How does a protein grip a surface that mixes exposed aromatic rings with flexible, charged side chains? Rings favor close packing, while charges need partners at the right distance. That is the problem this site on the ribonuclease P protein component from Cytophagales poses to our binder, a nanobody. Every structure and every verdict on binding here comes from computation, with no experiment behind it.

Target sequence: MRDCTFSKRERLHSKKLIKELFAKGSSFFLYPFKVIYLNQPNDTTHRLLVSVSKKKLRRAVDRNYIKRRVKEAYRLNKYVLEERGVPKKLIALIYVSQDLMGYREIEPKLKKILHKIPAAKNPTNE

Starting nanobody: EVQLVESGGGVVQPGGSLRLSCVASRIIKRLNVMAWYRQTPGNQRDWLATIDRDGDTFYADSVKGRFTVSRDNAKNTVYLQMNSLRPEDTALYYCRDEKRDYWGQGTLVTVSS

Folding the sequences together gives this model.
């Protein structure tokens, strides 16, 4: 049975952890997202940050529209991480498009991202 | 019809530099989010660098500090400046329009002593 919830614990709010993610995280690109991730093996859940800047979408309603659609796509597809045995991670999805993309465009991209996040531990073991 | 044409590939020695160009056809009236990838035989295409419409750039860890992506919107062209080239940079290099999902034919870069 697939977990389709998106609880408060699964959201990345900690300034300390966000700073660590951006400083030490690994990244890749899958349009419309830049993806940053960092292993957190002692955590109980993956934690997600969705970022949409005013530079990309000037109106708050548009940024919130994108954030809601991305979070919905994540909620429905995060099971991919569990089925792949992915260690718990901090994940940032940074939206780089100036287009107001709908759910039908966002969801397949997010699913591909979740399949691409590595199942291995941090490649630098220092 | 060919939408993106890469050029500038060639043979260089380790430590050398090359500048790749990607010219978009006039059908692409305005460049969107553009990226560079490379592929070695038997492997998937690897993402290297992206430049968005605002000119913000993003780089794979393997090329950060050595490669620079840029754009010239008036010429409908994206560039990849490659410095400090290594033998492992030998590959077929592709330009991609990320929004429209267009790929070029690729330009070959060989780094050999």
């Amino acid at each position: 049975m697939r977990d389709c919830t998106f609880s408060k614990r699964e959201r990345l709010h900690s300034k300390k952890l966000i700073k660590e993610l951006f400083a030490k995280g690994s990244s890749f690109f899958l349009y419309p997202f830049k993806v940053i991730y960092l292993n957190q093996p002692n955590d109980t859940t993956h934690r997600l940050l969705v970022s949409v800047s005013k530079k990309k979408l000037r109106r708050a309603v548009d940024r919130n529209y994108i954030k809601r659609r991305v979070k919905e796509a994540y909620r429905l597809n995060k099971y991919v991480l569990e089925e792949r045995g992915v260690p718990k991670k901090l994940i940032a999805l940074i939206y780089v498009s100036q287009d107001l993309m709908g759910y039908r465009e966002i969801e397949p991209k997010l699913k591909k991202i979740l399949h691409k996040i590595p199942a291995a531990k941090n490649p630098t073991n220092e | 019809e060919v939408q993106l044409v890469e050029s500038g590939g060639g043979v260089v020695q380790p430590g050398g530099s090359l500048r790749l160009s990607c010219v978009a056809s006039r059908i692409i009236k305005r460049l969107n989010v553009m990226a560079w990838y490379r592929q070695t035989p038997g492997n998937q295409r690897d993402w290297l660098a992206t430049i968005d419409r605002d000119g913000d750039t993003f780089y794979a860890d393997s090329v950060k500090g050595r490669f620079t992506v840029s754009r010239d919107n008036a010429k409908n062209t994206v560039y990849l400046q490659m410095n400090s080239l290594r033998p492992e940079d030998t590959a077929l290099y592709y330009c991609r329009d990320e929004k429209r999902d267009y790929w070029g034919q690729g330009t070959l870069v060989t780094v050999s002593s």

Numbering runs sequentially along each chain, without an antibody scheme. The target presents F28, F29 and K34 on strands, and Y31, K55, K56, V96, Q98 and D99 in loops. Binder V33 in CDR1, framework W47, T50 in CDR2 and E98 in CDR3 meet the aromatic patch, while CDR2 aspartates face K55 and K56. Every substitution is in the binder, and the starting design is our first running best.

## Mutant 1: D54S

Next to the running best, D54S is predicted to bind equally well. In CDR2, D54 forms a salt bridge with target K56 and a hydrogen bond to target Q98. Serine gives these up but still rests against target K55. The charge seems dispensable, perhaps because binder D52 and D56 are close by. We keep the starting design.

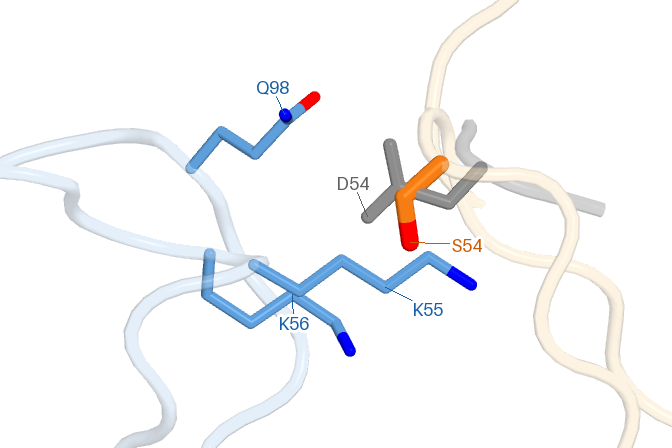
D54S beside target K55, K56 and Q98, with the old side chain gray, the new one orange and target residues blue. Throughout, dashed lines are the polar contacts of just the one model drawn; the description keeps to bonds found in a majority of the models.

## Mutant 2: D56P and F58Y

We assess D56P with F58Y, both in CDR2, and the model has the binder falling far behind. D56 bridges target K55 and K56, and F58 lies against target K34 and V96, but the mutant cannot be placed reliably. Proline removes a charge and restricts the backbone, so it is a plausible cause, though not an isolated one.

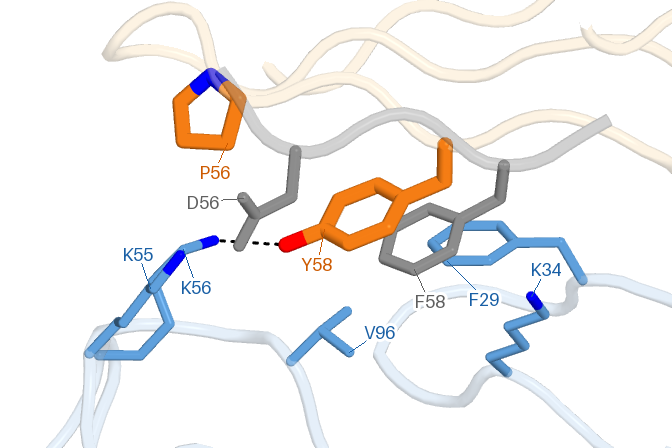
D56P and F58Y with target F29, K34, K55, K56 and V96.

## Mutant 3: R53G and F58Y

Applied together, R53G and F58Y in CDR2 are predicted to benefit binding. Glycine gives up arginine's hydrogen bond to target Q98 and only grazes it, while tyrosine keeps the packing on target K34 and V96. Removing a positive charge near the target's lysines may help, but we cannot divide the credit. Both substitutions carry forward.

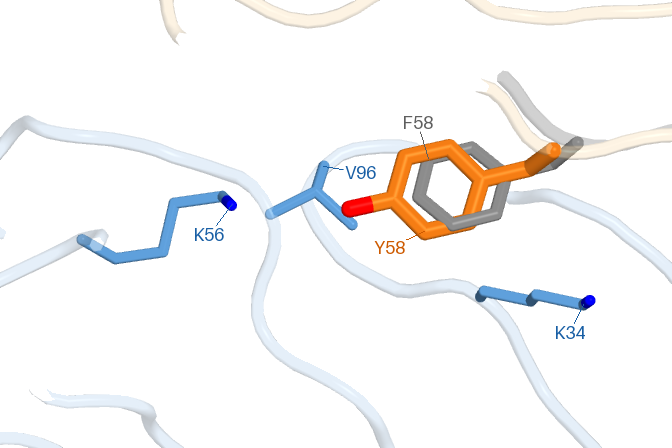
F58Y with target K34, K56 and V96.

## Mutant 4: D52P and Y59M

With D52P and Y59M in CDR2, computed binding worsens sharply. D52 had a salt bridge to target K56, whereas Y59 merely brushed target S27 and K34. Neither replacement keeps a stable contact, and binder D54 loses its hydrogen bond to target Q98. The lost charge and proline's rigidity are the likelier causes.

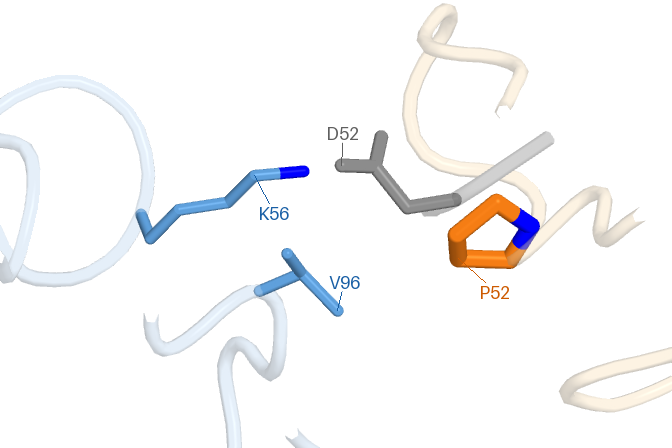
D52P with target K56 and V96.

## Mutant 5: D54E and Y58F

Compared with the running best, D54E with Y58F is expected to bind worse. Phenylalanine touches the same target residues as tyrosine. Glutamate keeps the contacts with target K55 and Q98 but loses the salt bridge to K56, suggesting that its extra carbon misplaces the charge.

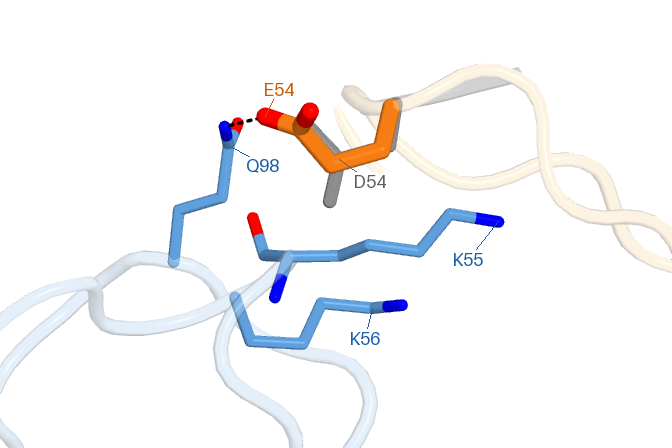
D54E with target K55, K56 and Q98.

## Mutant 6: Y58H and Y59L

Next come Y58H and Y59L, and the modelled binder outperforms the running best. Histidine's smaller ring still lies on target K34 and V96, and leucine just skims target S27. Binder D52 gains packing on target V96, while D54 loses its hydrogen bond to target Q98. CDR2 may be settling differently, though neither substitution is isolated. We keep both.

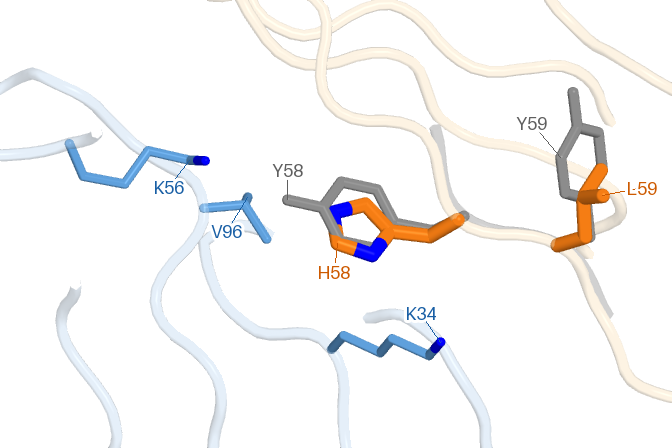
Y58H and Y59L with target K34, K56 and V96.

## Mutant 7: D54E and L59F

In this background, D54E with L59F is predicted to be detrimental. Glutamate again loses target K56, hydrogen bonding to Q98 instead, and binder D52 slips off target V96. Phenylalanine, like leucine, hardly reaches target S27. Both glutamate mutants suggest that position 54 prefers a shorter side chain, although each carries a second change.

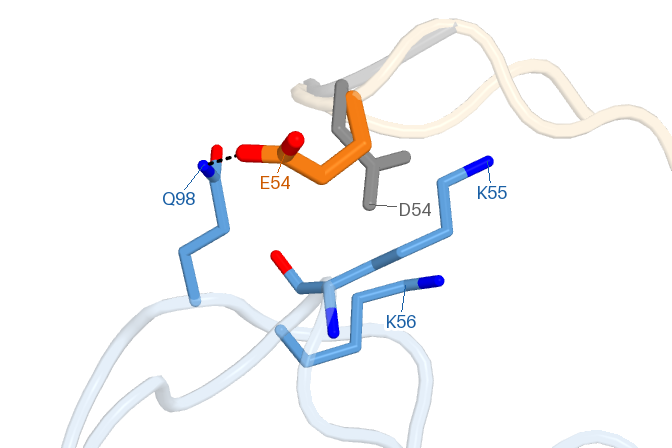
D54E near target K55, K56 and Q98.

## Mutant 8: V33M and D56Y

For V33M with D56Y, predicted binding drops steeply. In CDR1, methionine keeps valine's packing on target Y31 and V96 and adds F29. Tyrosine, however, forfeits the salt bridges to target K55 and K56, and binder D54 stops packing against those lysines. Losing the acid at 56 probably outweighs any extra packing.

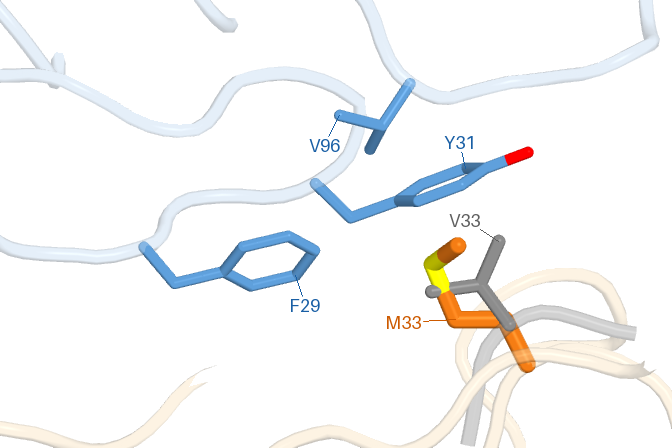
V33M with target F29, Y31 and V96.

## Mutant 9: D54S

Against the current running best, D54S is predicted to bind better. Serine stays against target K55 and K56, trading the K56 salt bridge for a hydrogen bond. Framework D61 gains a hydrogen bond to target S27, while binder H58 leaves target V96. This substitution was neutral in the starting design, where serine made no such bond to K56, so its value apparently depends on its neighbors. It carries forward.

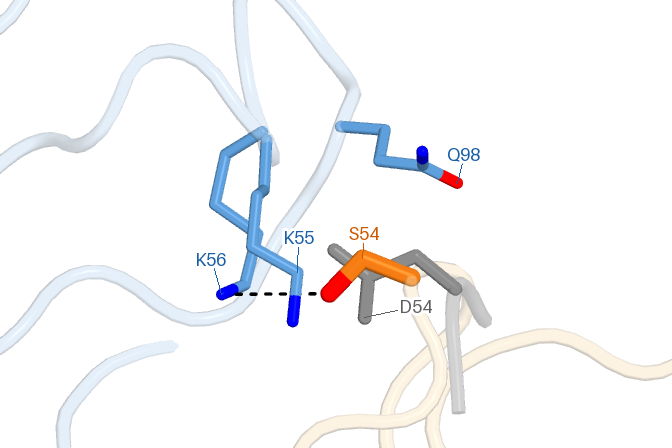
D54S near target K55, K56 and Q98.

## Mutant 10: S54D and K99Y

We assess S54D with K99Y, and the computed binder badly underperforms. No trustworthy pose emerges. S54D simply restores the previous running best, which docked well, so the collapse points to K99Y. In CDR3, binder K99 forms a salt bridge with target D99, which tyrosine cannot do.

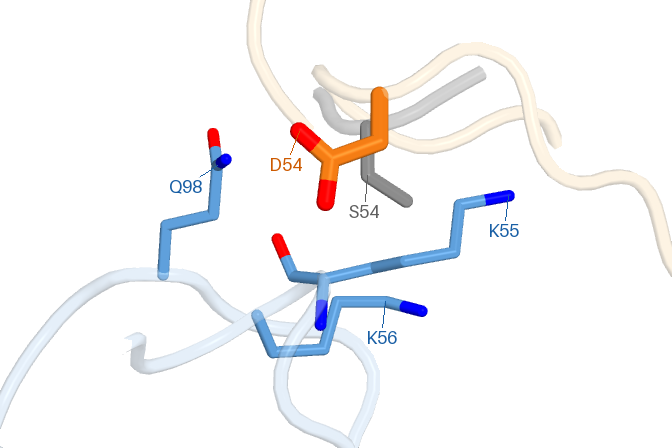
S54D with target K55, K56 and Q98, the mutant laid onto the earlier design's pose.

## Mutant 11: D52N and G53P

Together, D52N and G53P are predicted to be highly detrimental. Binder D52 packs on target V96 and pairs with K56, while G53 scarcely meets target Q98. The mutant has no dependable pose. Neutralizing the acid or stiffening the loop could each be responsible.

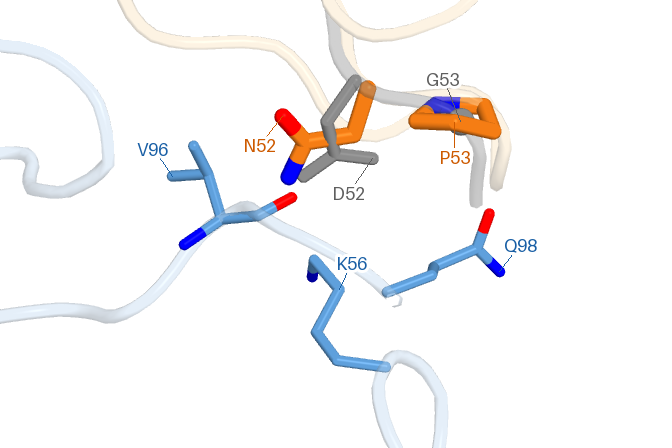
D52N and G53P with target K56, V96 and Q98, the mutant laid onto the earlier design's pose.

## Mutant 12: G53A and E98I

With G53A and E98I, modelled binding worsens greatly. Binder E98 had rested on target F29 and Y31, and G53 had little contact to lose. The mutant's placement is too uncertain for contacts to explain the result.

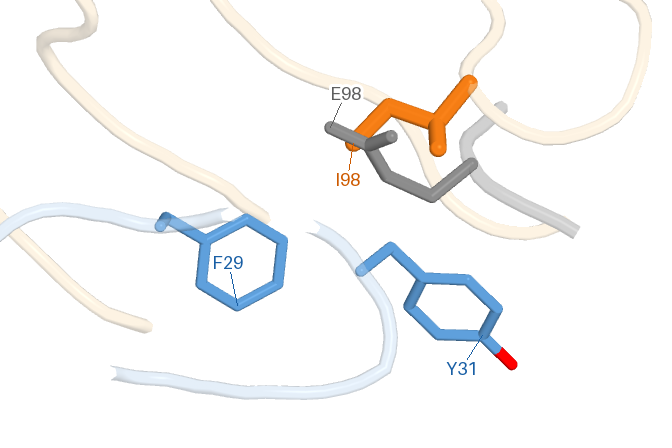
E98I with target F29 and Y31.

## Mutant 13: G53N and D56E

Next to the running best, G53N with D56E is expected to bind worse. Asparagine gains packing on target Q98, but glutamate bridges only target K56, letting go of K55. Binder S54 and D61 also lose their hydrogen bonds to the target. Keeping the charge at 56 may not suffice when its reach changes.

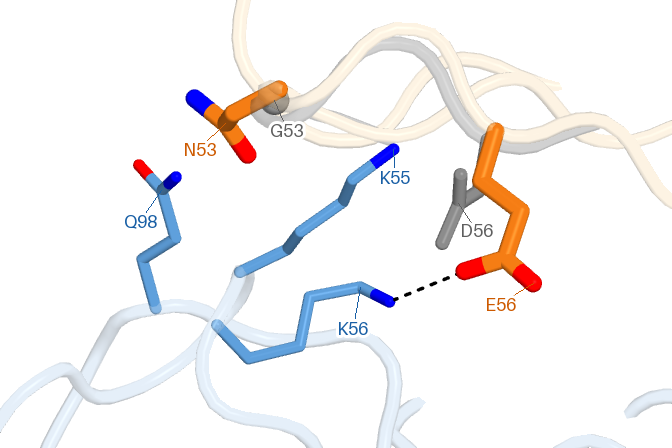
G53N and D56E with target K55, K56 and Q98.

## Mutant 14: E98I

Assessed alone, E98I underperforms in the model. Isoleucine still touches target F29 and Y31, but binder V33 loses packing on target V96, and D52 on K56. A branched hydrophobe may shift the fit. The loss is milder than in mutant 12, suggesting that G53A added harm there.

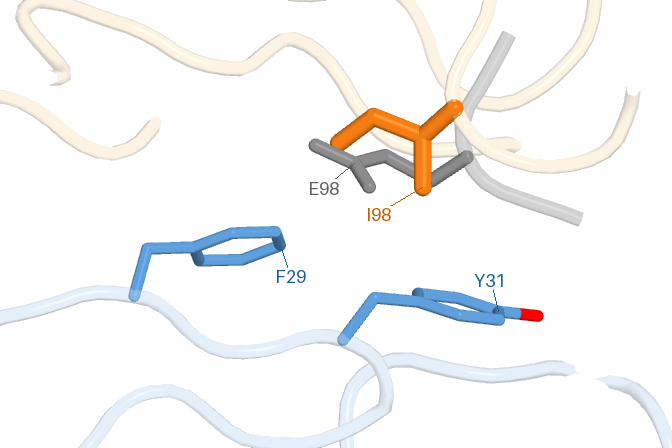
E98I beside target F29 and Y31.

## Mutant 15: V33L and E98K

Applied as a pair, V33L and E98K are predicted to be severely detrimental. Both original residues lean on target Y31, and the mutant yields no credible pose. Extra bulk could crowd that patch, or the reversed charge could suit this lysine-rich site poorly.

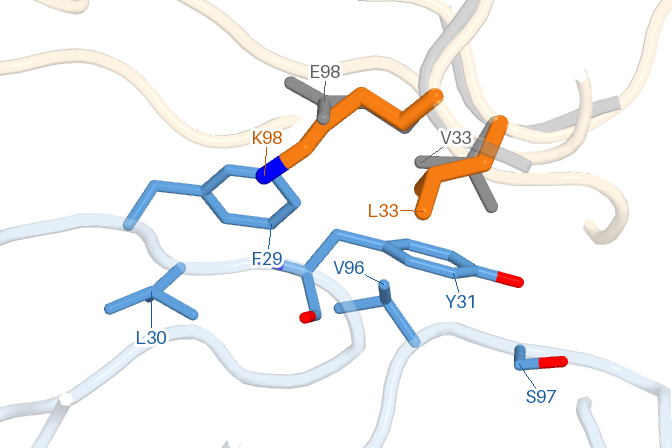
V33L and E98K with target F29, L30, Y31, V96 and S97, the mutant laid onto the earlier design's pose.

## Mutant 16: K99F

With K99F alone, computed binding falls a long way. The salt bridge to target D99 disappears, and phenylalanine only brushes target Y31 and D99. Binder S54 and D61 lose their hydrogen bonds too. As with tyrosine, a ring seems a poor replacement for this charge.

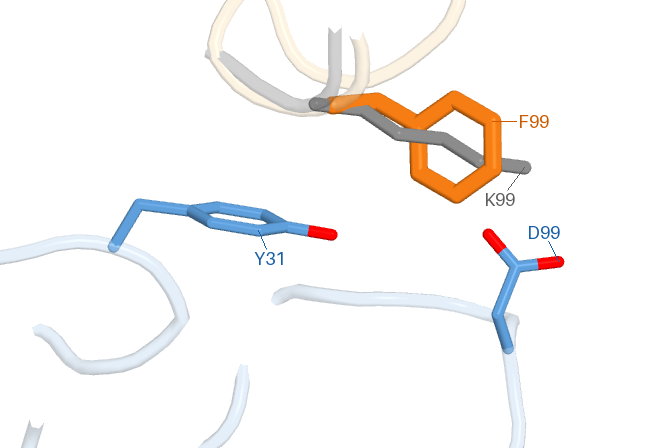
K99F with target Y31 and D99.

## Mutant 17: T50S and K99R

Compared with the running best, T50S with K99R is predicted to bind worse. Serine keeps threonine's contact with target F29. Arginine retains the bridge to target D99, adds one to E105 and packs on Y31. These richer contacts do not explain the decline, and either substitution could be responsible.

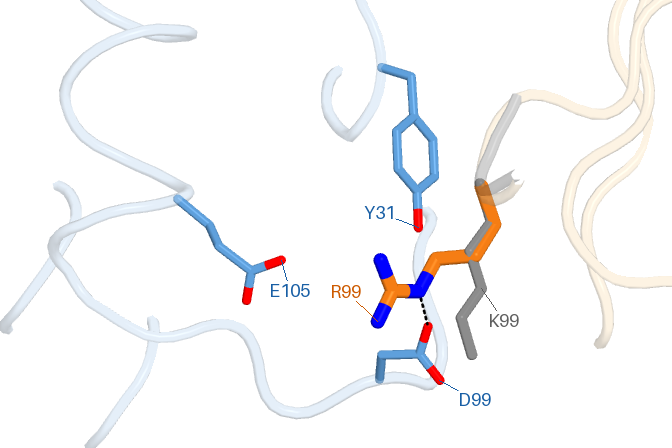
K99R with target Y31, D99 and E105.

## What this target wants

The overall best is mutant 9, which carries R53G, D54S, F58H and Y59L. It has a confidently modelled interface and is predicted to bind far better than the start.

Final nanobody: EVQLVESGGGVVQPGGSLRLSCVASRIIKRLNVMAWYRQTPGNQRDWLATIDGSGDTHLADSVKGRFTVSRDNAKNTVYLQMNSLRPEDTALYYCRDEKRDYWGQGTLVTVSS

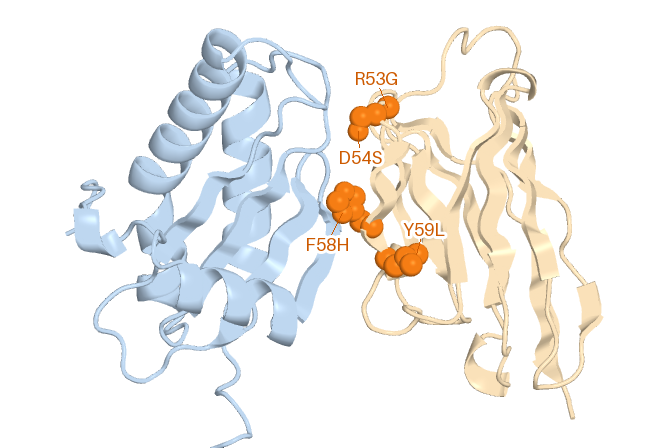
The whole final complex, with the target pale blue, the binder pale orange and side chains that differ from the start as orange spheres.

The predictions favor aspartates at binder positions 52 and 56, facing target K56 and, for 56, K55 as well. Between them they favor glycine at 53 and a short hydrogen-bonding serine at 54. Binder K99 supplies the opposite charge for target D99.

On the aromatic patch, they favor keeping binder V33, T50 and E98, alongside the untested W47. Binder H58 covers target K34 and D61 hydrogen bonds to target S27, while L59 stays peripheral. Framework K64 remains near target K34, a like-charge pairing that no mutant probes.

They disfavor aromatics at 99 and isoleucine at 98. Prolines in CDR2, neutral residues at 52 or 56, and glutamate at 54 or 56 also fare poorly, though only in paired substitutions. In these models, well-placed charges and compact side chains matter more than additional contacts.